Designing a nanobody against photosystem II protein PsbQ

The target was PsbQ from cyanobacteria, possibly a single domain of it: MLRVPGVVADLTTSLTVEEKVAFRRQSIRVMKEQFELATVAAKAQDYAIARDNFFVPGRRIWFMFGGTIKRQSPTLYEPLQSRLNRINTSLGQSRPQQNALMSDLQEVNRLMQQAVTTSDANL

The starting nanobody was: QVQLVESGGGLVQAGGSLRLSCTASGYTVILFNVAWYRQAPGKERELVAAIGIFGRTNYADSVKGRFTISRDNTKNTVSLQMDSLKPEDTAVYYCNAQFLMGGDSPVEEFWGQGTQVTVSS

Computed backbone of the complex, before any changes:
């Protein structure tokens, strides 16, 4: 079990409203970058690397901020959630179907561009 | 996986300076709290300095005024400038990155392999 000294943990627990918005915006950009790295790895059929980038921190960031995306753009949220669930299932298998996985990842990457734009435009 | 690589350690005379760097590969450190810890032989690992995602810092009392932690997100690097070094600062220095979301336990934590700092009289 990981342990965090209170001094280090405190660096993020008392964020101002402005800092919370900035943290969300930065997190969504990191999520986009992680899914792009997973896509590059999956294209090369390096599925261990693809899993590393997709699940952590990529999917964890989605867990944190997917609800905010849903409120800000429901028409973006639904297809993104659907594709992420399919990718999650595919990368959980030892032998993903390459063409289907790549199609889903490419669509996620396109939608993530819109997610960054939506997040930047809202408080 | 995330790999943290420390550099800048070495041998220096008391009163001298060193600059340690911690560079992350595989992931960006933008969302991580980053800290330097040190461990001298026979002692417990102790926090030296930490920097948050928005630049808030904390320092151990023993290094305040002598050490400065900074981050450069464009280089994916966190640095520890160590001035006015004392023999008591001799230790292996470790870079630590923690991804924290709403709790006291990090979602992810990574450690570097460490870099030796030796301060001679």
């Amino acid at each position: 079990m990981l342990r965090v000294p209170g001094v280090v943990a405190d660096l993020t627990t008392s964020l101002t409203v402005e800092e919370k918005v900035a943290f969300r915006r930065q997190s969504i950009r990191v999520m986009k970058e992680q899914f792009e790295l997973a896509t590059v790895a999956a294209k090369a059929q390096d599925y261990a690397i693809a899993r590393d980038n997709f699940f952590v921190p990529g999917r964890r960031i989605w867990f944190m901020f997917g609800g905010t995306i849903k409120r800000q753009s429901p028409t973006l949220y639904e297809p993104l959630q659907s594709r992420l669930n399919r990718i999650n299932t595919s990368l959980g298998q030892s032998r993903p179907q390459q063409n289907a996985l790549m199609s889903d990842l490419q669509e996620v990457n396109r939608l993530m561009q819109q997610a960054v734009t939506t997040s930047d435009a809202n408080l | 996986q995330v790999q943290l690589v420390e550099s800048g350690g070495g041998l220096v005379q008391a009163g001298g300076s060193l600059r340690l760097s911690c560079t992350a590969s595989g992931y960006t450190v933008i969302l991580f709290n980053v800290a330097w810890y040190r461990q001298a032989p026979g002692k417990e690992r102790e926090l030296v300095a930490a920097i948050g995602i928005f630049g808030r810092t904390n320092y151990a009392d023993s290094v305040k005024g002598r050490f400065t932690i900074s981050r450069d997100n464009t280089k994916n690097t966190v640095s520890l400038q160590m001035d006015s070094l004392k023999p008591e600062d001799t230790a292996v220095y470790y870079c630590n990155a923690q991804f924290l979301m709403g709790g006291d336990s990090p979602v992810e934590e990574f450690w570097g392999q460490g870099t030796q700092v030796t301060v001679s009289s």

All structures and binding changes described here were computed by a structure prediction model, and none was measured.

Round 1 tested Gly102Leu in the nanobody's CDR3 loop (numbering is sequential along each chain), and it was predicted to be neutral. The model could not place either version on the target with confidence, so there were no reliable contacts to compare. The starting sequence remained the template, the best design so far.

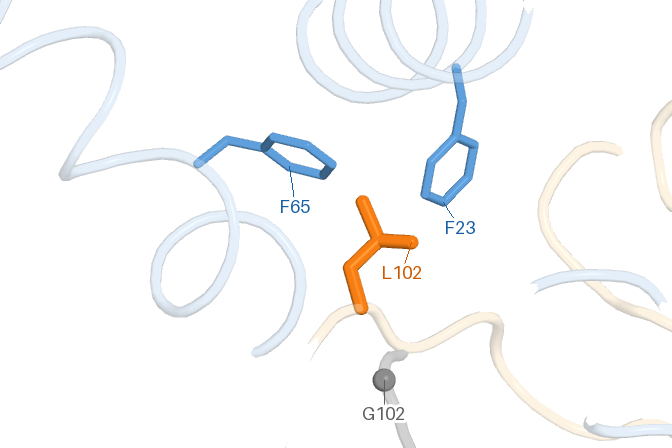
Gly102Leu near target Phe23 and Phe65, with the old side chain in gray, the new one in orange and target residues in blue. In every panel, a dashed line is a polar contact in that particular model; the description keeps to bonds found in a majority of the models.

Round 2 put Gly52Pro into CDR2 and was predicted to be deleterious. Again, neither version had a dependable binding position. Proline restricts the backbone where glycine allows unusual angles, which may have distorted the loop. Gly52 stayed.

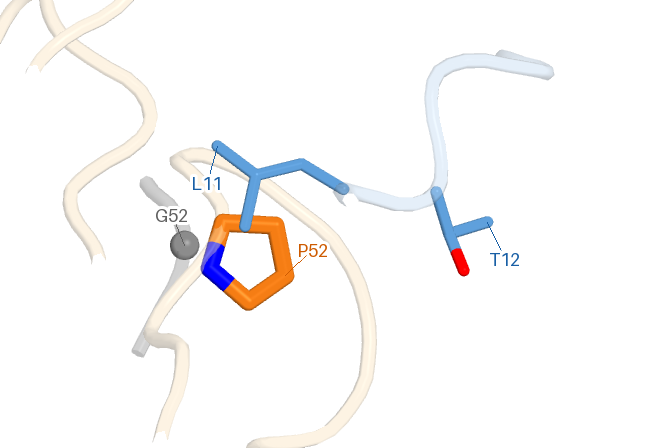
Gly52Pro with target Leu11 and Thr12.

In round 3, Leu31Ile in CDR1 was predicted to be beneficial. The nanobody now took up a defined position, with Ile31 against the target's Phe23, Gln26, Val30 and Ile61, a largely hydrophobic patch. Isoleucine branches closer to the backbone than leucine, and that shape may have suited the patch or steadied the loop. This variant became the template.

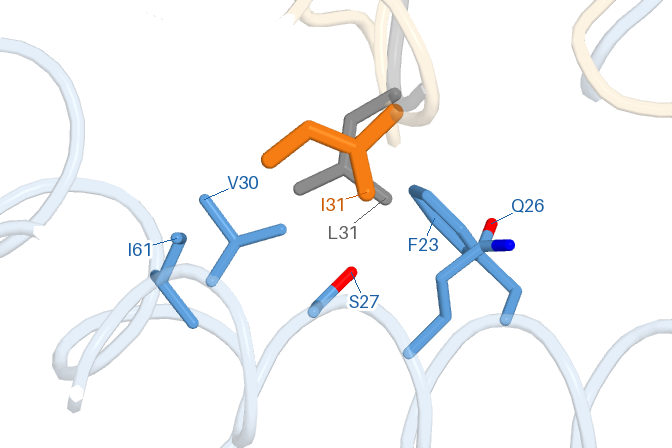
Leu31Ile with target Phe23, Gln26, Ser27, Val30 and Ile61.

With Thr28Leu, also in CDR1, computed binding went down in round 4. Thr28 had rested against target Val30, whereas the leucine variant could not be placed reliably. The larger side chain may not have fitted there, and the substitution was dropped.

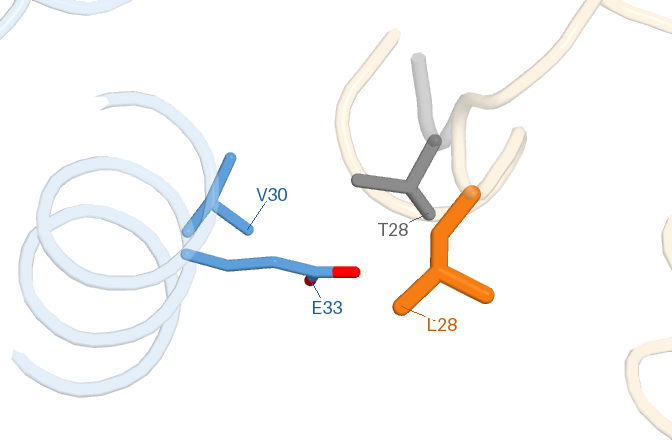
Thr28Leu, laid onto the template's pose, with target Val30 and Glu33.

Round 5 combined Phe99Leu/Leu100Met in CDR3, and the pair was computed to be favorable. Phe99 had touched target Phe23, Ile61 and Met64, while the smaller Leu99 kept only Met64. Position 100 held on to target Thr12 and exchanged Val8 for Ala9. Elsewhere, the nanobody's Met101 left target Phe23, its Tyr27 gained a hydrogen bond to the backbone of target Val56, and its Ile30 met target Val30. A slimmer CDR3 may have let CDR1 settle closer, though neither substitution could be credited alone. Both entered the template.

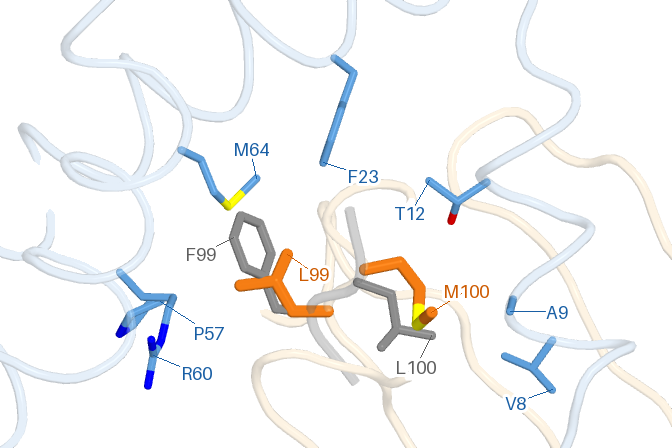
Phe99Leu/Leu100Met with target Val8, Ala9, Thr12, Phe23, Pro57, Arg60 and Met64.

Round 6 returned to Gly102Leu, which on this template was predicted to be advantageous. Gly102 had only grazed target Thr13, Leu102 made no lasting contact, and the nanobody's Tyr27 lost its new hydrogen bond, so the contacts did not explain the gain. Leu102 was kept. Its neutral showing in round 1 suggested that a substitution's value can depend on the rest of the interface being in place.

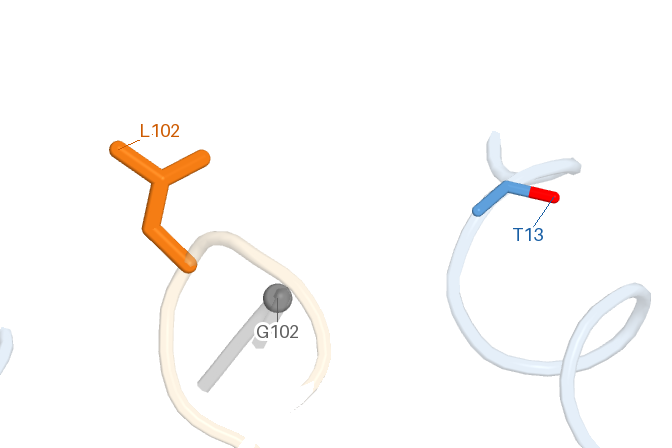
Gly102Leu with target Thr13.

Val29Ile in CDR1, tested in round 7, sent computed binding up. Neither residue touched the target consistently. The extra carbon might have supported the loop from within, but the contacts offered no evidence for that. Ile29 joined the template.

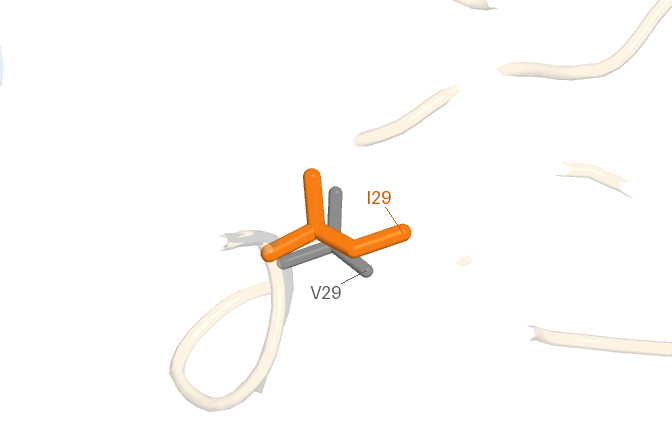
Val29Ile, with no target residue close enough to be drawn.

In round 8, Ser105Glu in CDR3 was computed to be unfavorable. Ser105 had no regular partner, while Glu105 lay against target Arg60 and Phe63, without a salt bridge to the arginine. The nanobody's Leu99 reached target Arg60, and its Met100 reached Leu15 and Phe23. However, its Tyr27, Ile30 and Met101 lost their respective contacts with target Pro57, Val30 and Phe63. The new contacts apparently did not pay for the rearrangement, and Ser105 stayed.

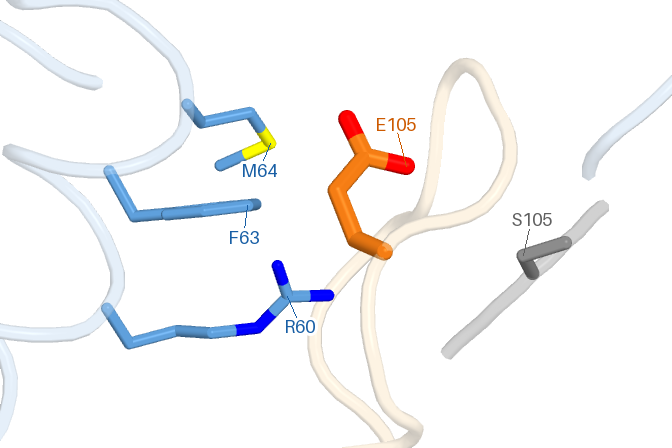
Ser105Glu, with the old nanobody laid onto the new pose, beside target Arg60, Phe63 and Met64.

Round 9 tried Phe54Met in CDR2, which was predicted to be strongly deleterious. The phenylalanine ring had spanned target Leu15, Glu19, Ala22 and Phe23. Methionine kept Glu19 and Ala22 but lost the two large hydrophobic partners, probably because a thin, flexible chain could not cover the same surface as a flat ring. The nanobody's Arg56 gained a hydrogen bond to the backbone of target Ser14, while its Tyr27 and Phe110 came away from target Pro57 and Val56. The template was unchanged.

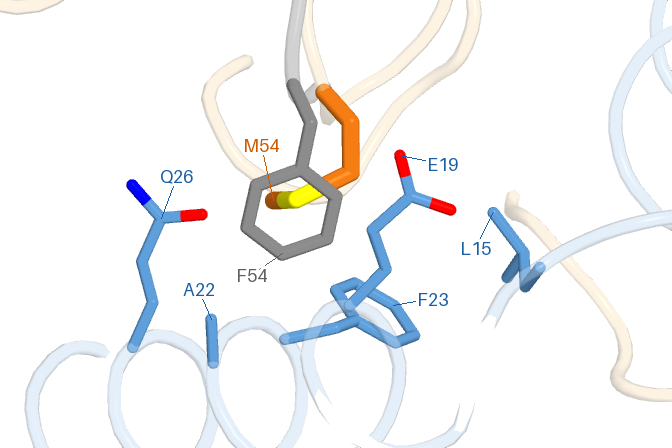
Phe54Met with target Leu15, Glu19, Ala22, Phe23 and Gln26.

Round 10 made Ile31Leu, restoring the original CDR1 residue, and computed binding went down sharply. Leu31 touched the same target residues as Ile31 (Gln26, Ser27, Val30 and Ile61) and added Phe23. The nanobody's Asn33 gained target Val8, and its Met101 lost target Phe63. Those changes hardly explained so large a drop. Together with round 3, the result suggested that isoleucine's shape mattered more than how many neighbors the residue reached. Ile31 was retained.

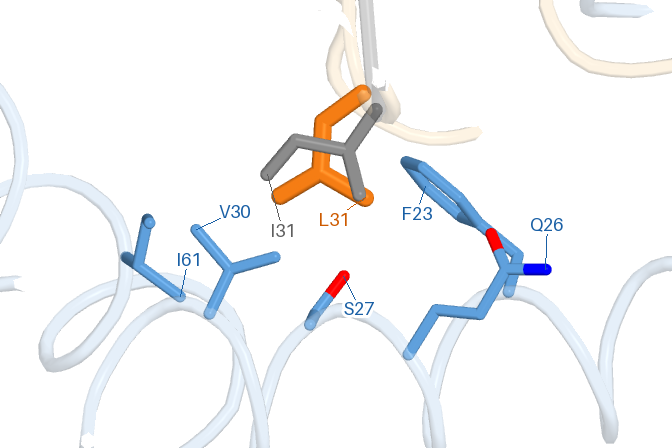
Ile31Leu with target Phe23, Gln26, Ser27, Val30 and Ile61.

In round 11, Ala50Ile at the start of CDR2 was predicted to be beneficial. Alanine had scarcely reached target Leu11, whereas isoleucine sat firmly against it, plausibly filling a hydrophobic gap. Further away, the nanobody's Val2 met target Asp52, and both Tyr27 and Thr28 met target Gln34, while Tyr27 gave up target Pro57 and Phe110 gave up target Val56. This became the template.

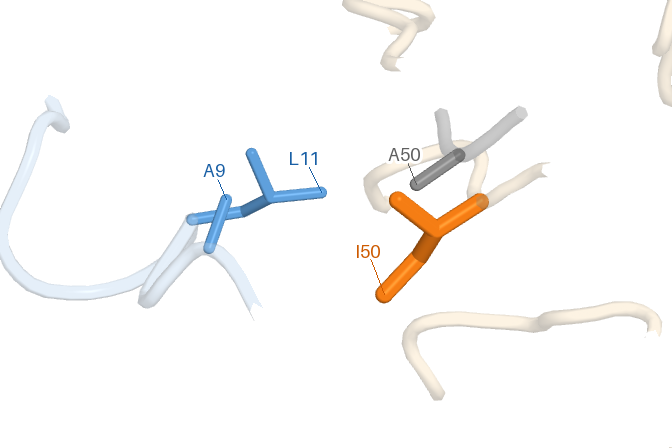
Ala50Ile with target Ala9 and Leu11.

Asn33Asp in CDR1, the subject of round 12, was predicted to be highly damaging. Asn33 had brushed target Leu11 and Thr12, and Asp33 brushed only Thr12. The two side chains are nearly the same size, so the likelier cause was a negative charge placed beside an uncharged stretch of the target. Asn33 stayed.

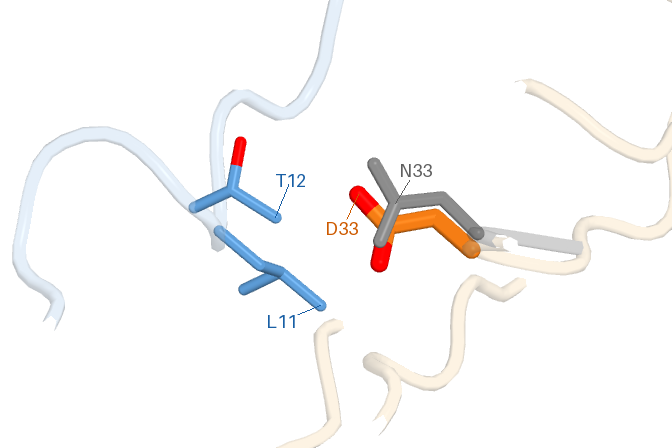
Asn33Asp with target Leu11 and Thr12.

Round 13 shortened a CDR3 side chain with Val107Ala, and computed binding fell steeply. Val107 had leaned against target Arg60 and made a backbone hydrogen bond with it. Ala107 did neither, suggesting that the valine side chain helped hold the backbone in position. The nanobody's Val2 and Thr28 also lost target Asp52 and Gln34. New contacts from its Tyr27, Ile50 and Met100 to target Pro57, Val7 and Leu15 did not compensate, and valine was kept.

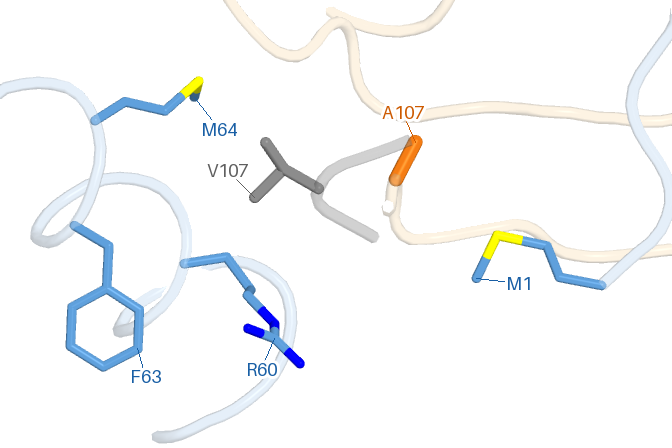
Val107Ala with target Met1, Arg60, Phe63 and Met64.

Round 14 tested Ser105Glu on the newer template, where it was computed to be very unfavorable. Ser105 had lightly touched target Arg3, while Glu105 only skimmed target Arg60 and Phe63. The nanobody's Tyr27 and Phe110 regained target Pro57 and Val56, but its Thr28 lost target Gln34 and its Val107 lost the hydrogen bond to Arg60. As in round 8, glutamate seemed to disturb existing contacts without forming a salt bridge in return. It was discarded.

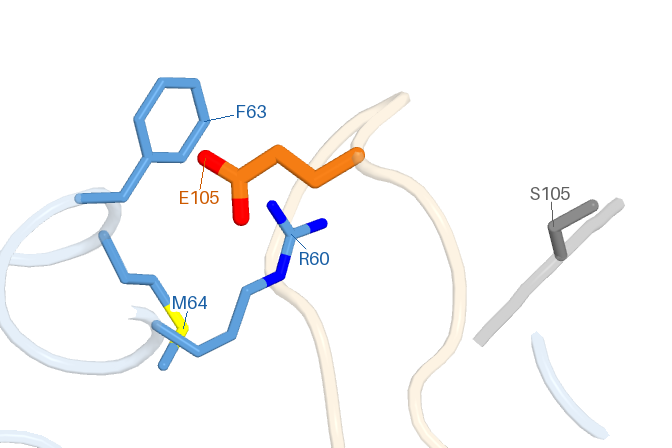
Ser105Glu, with the old nanobody laid onto the new pose, near target Arg60, Phe63 and Met64.

Round 15 paired Thr28Asp/Ile53Phe, in CDR1 and CDR2, and was predicted to be severely deleterious. Thr28 had sat against target Val30 and Gln34, but Asp28 only grazed Gln26 and Val30. Phe53 kept the isoleucine's contact with target Phe23 and added Ala22. The nanobody's Gln1 and Val2 both let go of target Asp52, and its Ile30 left target Val30. A charge beside that valine or an oversized ring at position 53 could have been responsible, and the round could not separate them. Neither was adopted.

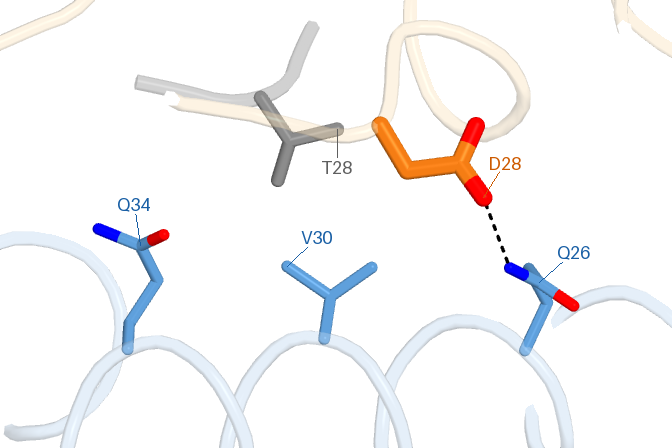
Thr28Asp with target Gln26, Val30 and Gln34.

In round 16, Phe54Trp in CDR2 was predicted to be very damaging. Where Phe54 had fitted among target Leu15, Glu19, Ala22 and Phe23, the tryptophan variant had no reliable position on the target at all. The double ring was probably too bulky. With methionine also disfavored, the site appeared to select for phenylalanine's size and shape.

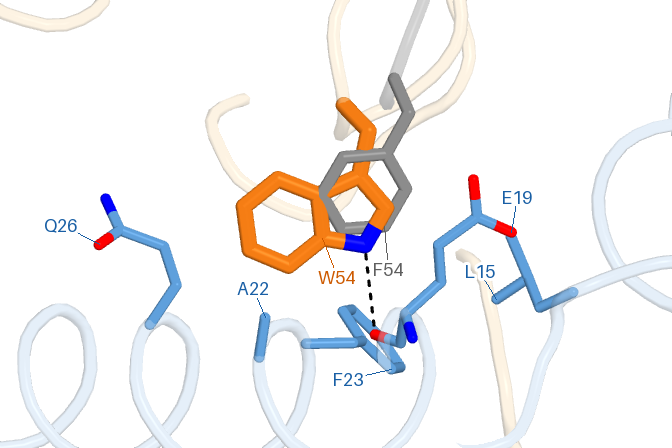
Phe54Trp with target Leu15, Glu19, Ala22, Phe23 and Gln26.

The best design overall was the template from round 11, carrying Val29Ile/Leu31Ile/Ala50Ile/Phe99Leu/Leu100Met/Gly102Leu. Its predicted binding was far better than that of the start, and its interface was modelled with confidence.

Its sequence was: QVQLVESGGGLVQAGGSLRLSCTASGYTIIIFNVAWYRQAPGKERELVAIIGIFGRTNYADSVKGRFTISRDNTKNTVSLQMDSLKPEDTAVYYCNAQLMMLGDSPVEEFWGQGTQVTVSS

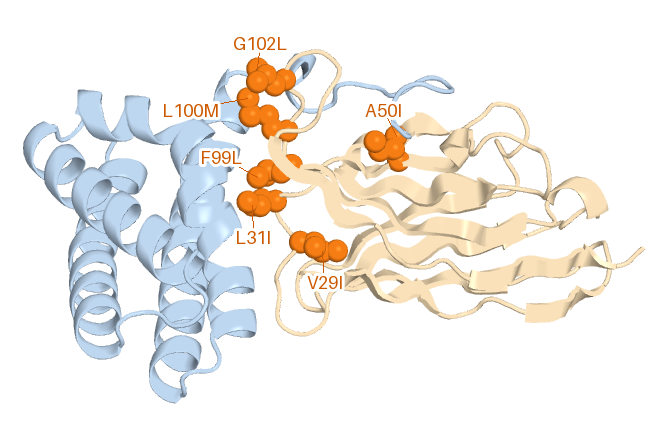
The final complex, with the target in pale blue, the nanobody in pale orange and the side chains that differ from the start as orange spheres.

For this target, the predictions favor closely fitted hydrophobic side chains: Ile31 against the target's Val30 and Ile61, Phe54 across its Leu15, Ala22 and Phe23, and Ile50 on its Leu11. In CDR3 they favor Val107 against target Arg60, and the pair Leu99 and Met100 on target Met64 and Thr12. Ile29 and Leu102 are favored too, despite making no steady contact. The final model also has salt bridges from the nanobody's Arg56 to target Glu19 and from its Glu108 to target Arg60, with its Tyr27 against target Gln34, Asp52 and Val56, though none of these three nanobody residues was varied.

The predictions disfavor added negative charge at nanobody positions 33 and 105, leucine at 28 or 31, proline at 52, alanine at 107, methionine or tryptophan at 54, and the combination of Asp28 with Phe53. Overall, they favor side chains that fit their patch and leave the neighboring contacts intact over those that simply touch more of the target.